# Tuning a nanobody against a rhodanese domain-containing protein

The target is a rhodanese domain-containing protein from Pseudomonadota, possibly a single domain of it.

Target sequence: MMKCFLLVSLLAFSAGANAKPIVPVPEQIPGAQRVDAEAVIEVANKFKNLVIIDSRIPGDRKIGYIEHSISLPDAKTNCKSLAKIIPGKSAPALFYCNGVKCGRSVVATRIALQCGYTNVYWFRGGFEEWKSKEYPYLHE

Starting nanobody (VHH): EVKLVESGGGLVQPGGSLRLSCAASGSFNKFSIMGWYRQTPGKQRDLVADISLLGRTNYGDSVKGRFTISRDNTKNTVYLQMNSLKPEDTAVYYCYGLRKDNTAYWGQGTQVTVSS

In silico complex, binder last:
Amino acid sequence: MMKCFLLVSLLAFSAGANAKPIVPVPEQIPGAQRVDAEAVIEVANKFKNLVIIDSRIPGDRKIGYIEHSISLPDAKTNCKSLAKIIPGKSAPALFYCNGVKCGRSVVATRIALQCGYTNVYWFRGGFEEWKSKEYPYLHE
Amino acid sequence: EVKLVESGGGLVQPGGSLRLSCAASGSFNKFSIMGWYRQTPGKQRDLVADISLLGRTNYGDSVKGRFTISRDNTKNTVYLQMNSLKPEDTAVYYCYGLRKDNTAYWGQGTQVTVSS
Repeated sequence: MMKCFLLVSLLAFSAGANAKPIVPVPEQIPGAQRVDAEAVIEVANKFKNLVIIDSRIPGDRKIGYIEHSISLPDAKTNCKSLAKIIPGKSAPALFYCNGVKCGRSVVATRIALQCGYTNVYWFRGGFEEWKSKEYPYLHE
Repeated sequence: EVKLVESGGGLVQPGGSLRLSCAASGSFNKFSIMGWYRQTPGKQRDLVADISLLGRTNYGDSVKGRFTISRDNTKNTVYLQMNSLKPEDTAVYYCYGLRKDNTAYWGQGTQVTVSS
């Protein structure tokens, strides 16, 4: 007598339900200029109207954030929300999240490029690089 | 050891210009704020101008529109461009730097004298 025990119930529980998909983080984003922490400082001093966008979830700002950065998570980033904070398509904008494994700033940067922004910076190393280099930051 | 060294002070005629420099040895990008205070004899130090690491500026009311603060990361230096100088701008000008833990560093001061 063949016993058909289906392993389906063990596989169905489960493992995938709790796993967060890993968003691949590229080395470059075509149309954006990748910057490190030192270049963030240089760009911010070059463009007094630079908009710095924190693409992390709002709770991350309690731990720390780069001064003058505006909280706009990737999930809330679209052409309408960007137009409220970036004063024109040629205005300089810089996106960051936590670091080299964080896809949130990749998503936000790509949306900005698709909306037609032309002076876009991407800080790939994010807040982890900023903090590891001991640059000053604020927290809520 | 962090040192702040001012230069560029001197004697100038009313309506003239001066440019002050403040060079930082080490730790230049570790200051959350750098800037200038000035002091006349018998008075407290007054804010002239400051600039954040990311370039946000603040000016004292008496110097707005006449003075410009800037930073040059390649030279580890903060500049104060002083235009349309008046006799009331005569003071000792102190560079200062504020770290993220609120530790303040002061230069030794440079004299600016505006006099005919």

The target's site combines a helix carrying E38, I41, A44 and N45, a loop with E67 and H68, and a stretch from W130 to H139. Numbering is sequential along each chain rather than following an antibody scheme, and all substitutions are in the binder. Every structure and binding outcome here is computed, not measured.

## 1. N29F/G55E

With N29F/G55E, predicted binding gets worse than in the starting design. In CDR1, N29 rests against target I41 and Y135, whereas phenylalanine finds no stable partner. In CDR2, E55 presses on target N45, which glycine only grazes, and N45 loses its contacts with binder L53 and R71. Either substitution could be responsible.

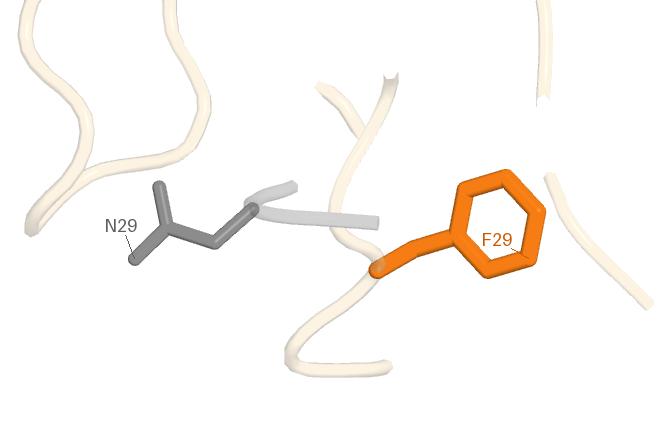
N29F, with no target residue near enough to draw; close-ups show old side chains gray, new ones orange and target residues blue. Dashes in these pictures mark polar contacts in a single prediction; some don't hold up in repeat predictions, and the text doesn't count them.

## 2. S32A/K100R

In the S32A/K100R variant, the binder's modelled hold is stronger. Both positions keep touching target P136, and in CDR3, R100 also reaches Y137, packing against it and hydrogen bonding to its backbone. Alanine may suit the nonpolar proline ring better than serine, but the credit cannot be divided. Both substitutions enter the running best.

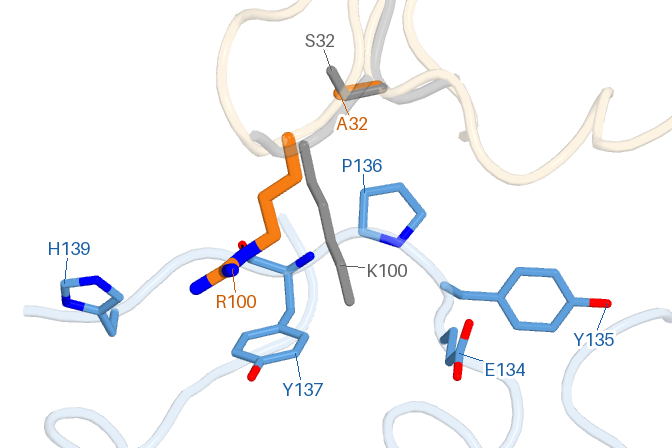
S32A/K100R with target E134, Y135, P136, Y137 and H139.

## 3. F28I

After F28I, the binder shows a predicted gain in affinity. Neither side chain at this CDR1 position contacts the target consistently. Elsewhere, binder R56 picks up a hydrogen bond to target H68, while K30 lets go of target E134 and S52 of target E67. These shifts don't clearly explain the gain. F28I is carried forward.

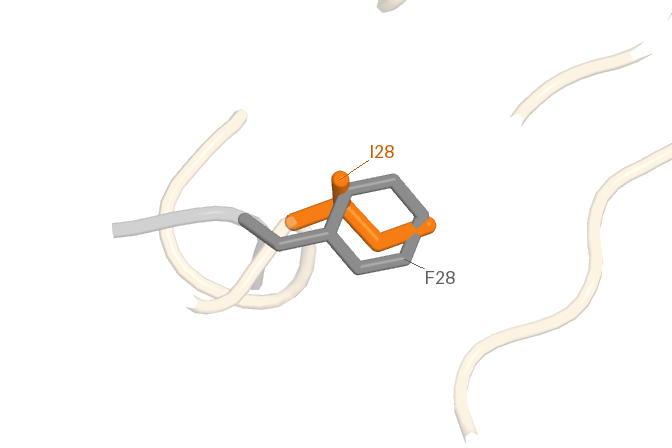
F28I, with no target residue within drawing range.

## 4. L54W

When it comes to L54W, computed binding stays about where it was. In CDR2, L54 lies against target I41, A44 and E67. Tryptophan keeps these, adds I66, H68 and W130, and hydrogen bonds to E67. However, binder L53 loses W130 and R56 stops packing against H68, so the large ring may mostly be taking over its neighbors' work. Leucine stays.

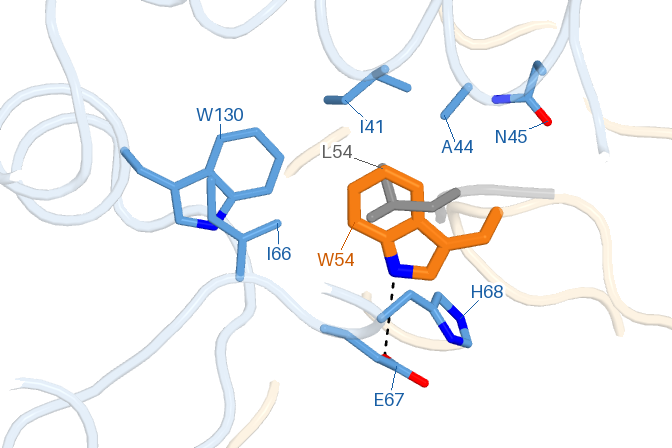
L54W with target I41, A44, N45, I66, E67, H68 and W130.

## 5. L53Y

In the L53Y variant, the predicted hold is far weaker. L53, in CDR2, sits among target I41, W130 and P136, and its backbone hydrogen bonds to N45. Tyrosine trades W130 for Y135, and the backbone bond moves to E67. Binder N29 and A32 also lose their contacts, suggesting that the ring fits this hydrophobic spot poorly and displaces CDR1.

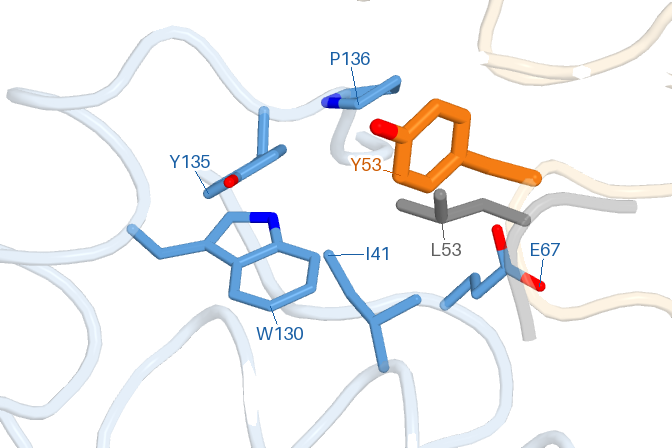
L53Y with target I41, E67, W130, Y135 and P136.

## 6. R100N

After R100N, predicted affinity is about level with the running best. Asparagine gives up packing against target Y137 but still touches P136 and hydrogen bonds to the Y137 backbone. A positive charge therefore seems dispensable if the side chain can donate that bond. Arginine is retained.

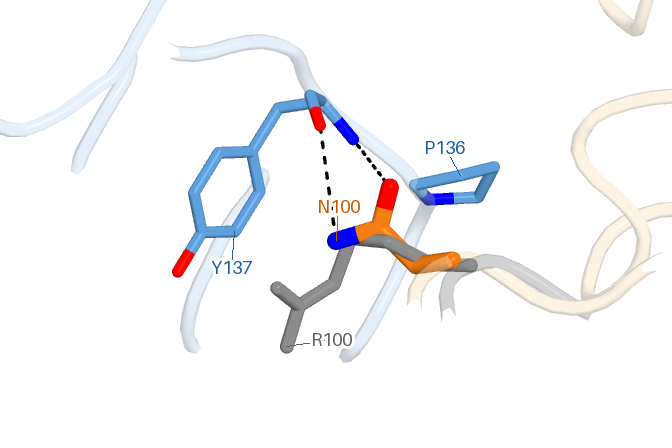
R100N with target P136 and Y137.

## 7. A32V

With A32V, modelled binding gets worse. Valine meets target P136 just as alanine does, so the contacts offer no explanation. The branched side chain may simply be too bulky this close to the proline.

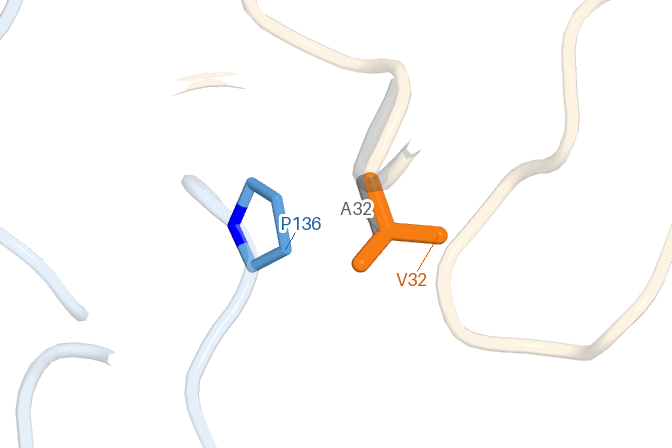
A32V with target P136.

## 8. L54V/R100Y

In the L54V/R100Y variant, the computed hold is much weaker. The shorter valine keeps target A44 and E67 but no longer reaches I41, while Y100 keeps P136 and loses Y137. Both CDR2 and CDR3 give something up, so neither can be blamed alone.

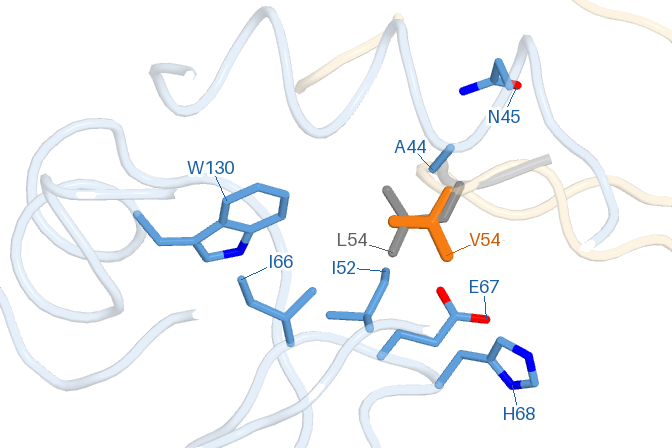
L54V with target A44, N45, I52, I66, E67, H68 and W130.

## 9. N29R

After N29R, the binder is expected to gain affinity over the running best. Arginine keeps asparagine's contacts with target I41 and Y135 and extends to E38, while binder K30 regains target E134. A long, flexible, positive side chain plausibly suits a hydrophobic patch bordered by glutamates, although R29 shows no salt bridge. N29R joins the running best.

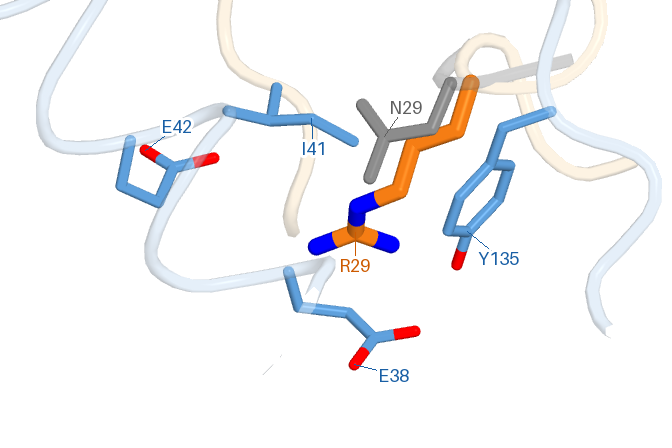
N29R with target E38, I41, E42 and Y135.

## 10. L54T/R100Y

As for L54T/R100Y, predicted binding gets far worse. Threonine hydrogen bonds to target E67 but loses I41 and H68. Y100 again loses target Y137, including the backbone hydrogen bond. The new polar contacts evidently don't compensate, but since this variant shares R100Y with variant 8, the cost of shortening residue 54 remains unknown.

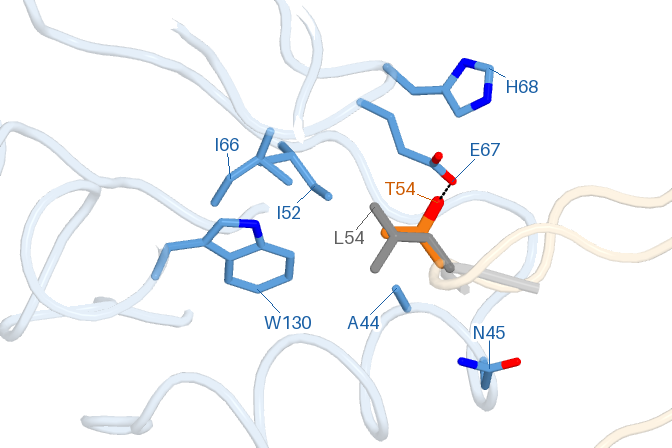
L54T with target A44, N45, I52, I66, E67, H68 and W130.

## 11. A32L/R56S

In the A32L/R56S variant, the modelled hold is weaker. L32 still touches target P136, and in CDR2, S56 preserves arginine's packing and hydrogen bonding with target H68. Crowding at position 32 would agree with A32V, though R56S may contribute too.

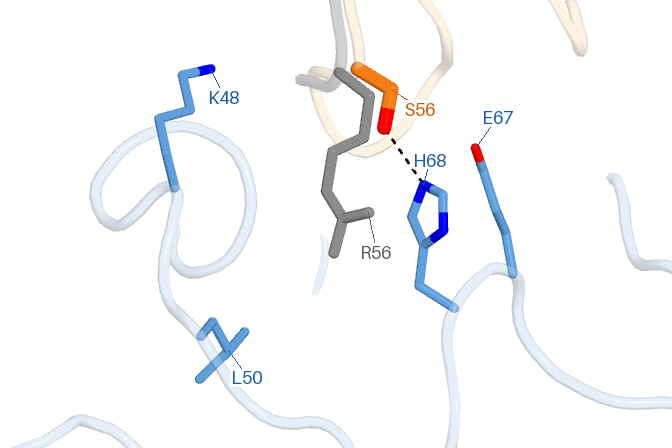
R56S with target K48, L50, E67 and H68.

## 12. G55D/R56K

After G55D/R56K, the binder shows a large predicted loss in affinity. Aspartate replaces glycine's backbone hydrogen bond to target K48 with a salt bridge, and also hydrogen bonds to N45. Meanwhile, K56 loses the hydrogen bond to target H68, binder R71 leaves N45, and R29 leaves target E38. As in variant 1, an acid at 55 may disturb a loop that prefers glycine, but neither variant isolates it.

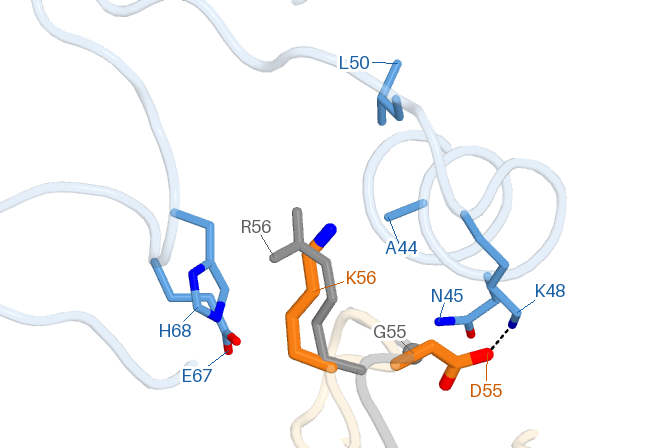
G55D/R56K with target A44, N45, K48, L50, E67 and H68.

## 13. F31W

With F31W, computed binding gets much worse. Either ring at this CDR1 position only brushes target P136, yet binder R100 loses its hydrogen bond to the target's Y137 backbone. F31 may support the binding loops from within, in a space too small for tryptophan.

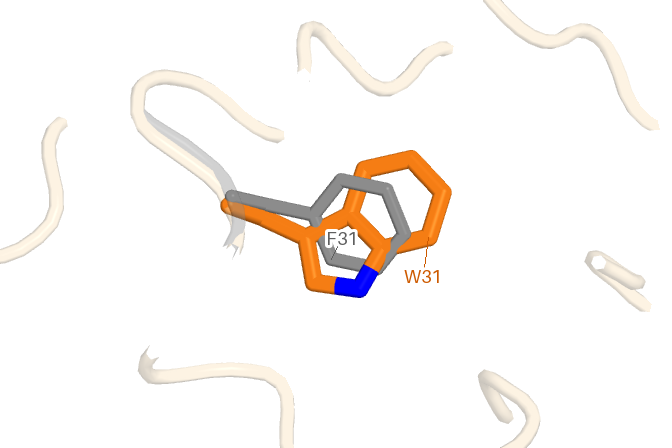
F31W, with no target residue close enough to show.

## 14. L53Y

In the L53Y variant, now built with R29 present, the predicted hold is again far weaker. Tyrosine loses target W130, and its backbone bond switches from N45 to E67. Binder R29 comes away from target E38, I41 and Y135, so the longer side chain apparently cannot absorb the disturbance.

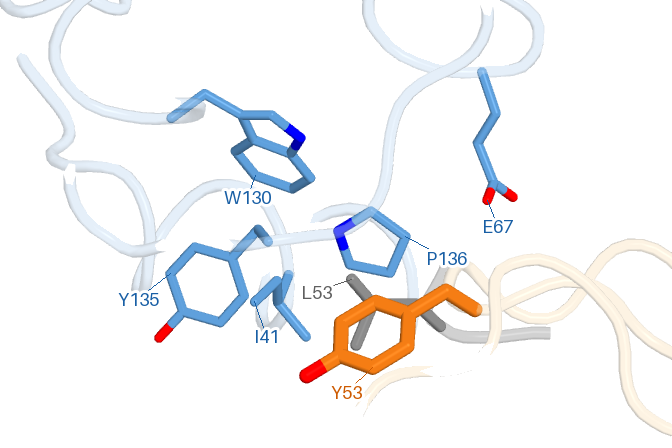
L53Y beside target I41, E67, W130, Y135 and P136.

## 15. I51S

After I51S, expected affinity roughly matches the running best. I51, in CDR2, only skims target N45, and serine makes no lasting contact. Binder framework residue R71 also loses N45, suggesting that neither contact matters much. Isoleucine is kept.

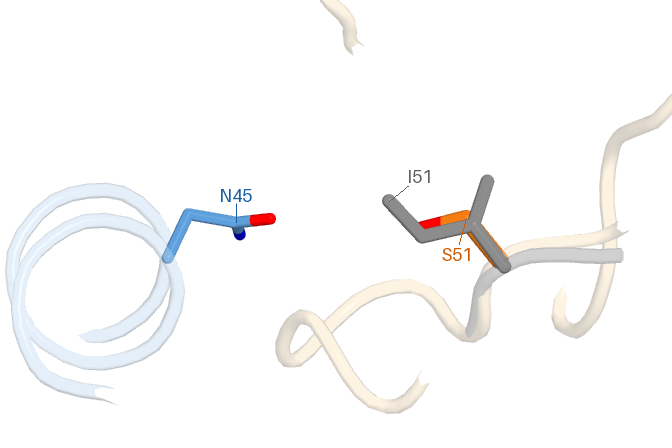
I51S with target N45.

## 16. S52T/R100L

When it comes to S52T/R100L, predicted binding gets worse. In CDR2, threonine settles against target E67, which serine only grazes. L100 keeps the packing against target P136 and Y137, but its side chain cannot hydrogen bond to the Y137 backbone. Losing that bond is a plausible cause, given how asparagine and tyrosine fare, although S52T is not ruled out.

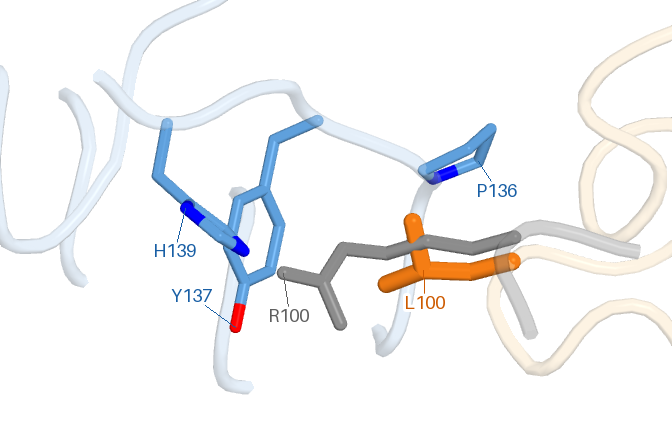
R100L with target P136, Y137 and H139.

## 17. F31E/L53F

In the F31E/L53F variant, the modelled hold is far weaker. F53 keeps target I41, W130 and P136 and adds Y135, but loses the backbone bond to N45. Binder R29 slips off target E38 and I41, echoing L53Y. E31 stays marginal to target P136 and may put a charge where the loop needs a hydrophobic ring. Either substitution could account for the drop.

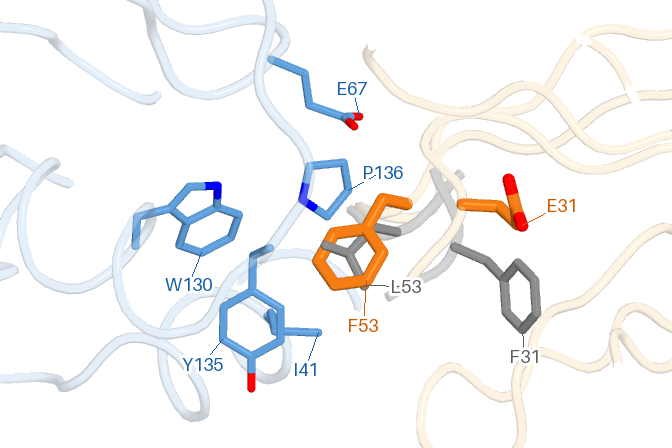
F31E/L53F with target I41, E67, W130, Y135 and P136.

## What this target wants from a binder

The best design overall is variant 9, carrying F28I/N29R/S32A/K100R. It is predicted to bind far better than the start, with a confidently modelled interface.

Final sequence: EVKLVESGGGLVQPGGSLRLSCAASGSIRKFAIMGWYRQTPGKQRDLVADISLLGRTNYGDSVKGRFTISRDNTKNTVYLQMNSLKPEDTAVYYCYGLRRDNTAYWGQGTQVTVSS

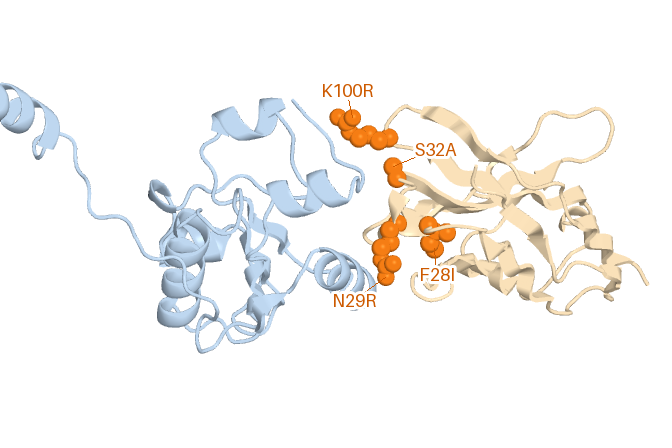
The final complex, with the target pale blue, the binder pale orange and side chains that differ from the start as orange spheres.

The predictions favor a hydrophobic center in CDR2. Binder L53 sits against target I41, W130 and P136, with its backbone bonded to N45. Beside it, position 54 works with leucine or tryptophan, both of which reach target I41. Binder G55 and R56 supply hydrogen bonds to target K48 and H68.

In CDR1, they favor arginine at 29 across target E38, I41 and Y135, with K30 forming a salt bridge to target E134. Position 32 seems to need a small residue against target P136. Isoleucine at 28 and phenylalanine at 31 are preferred despite little or no direct contact. In CDR3, position 100 does best with a donor that reaches the target's Y137 backbone, such as arginine or asparagine.

The predictions argue most directly against tyrosine at 53, tryptophan at 31 and valine at 32. Acids at 55, short side chains at 54, and tyrosine or leucine at 100 are also suspect, though each is seen only alongside another substitution.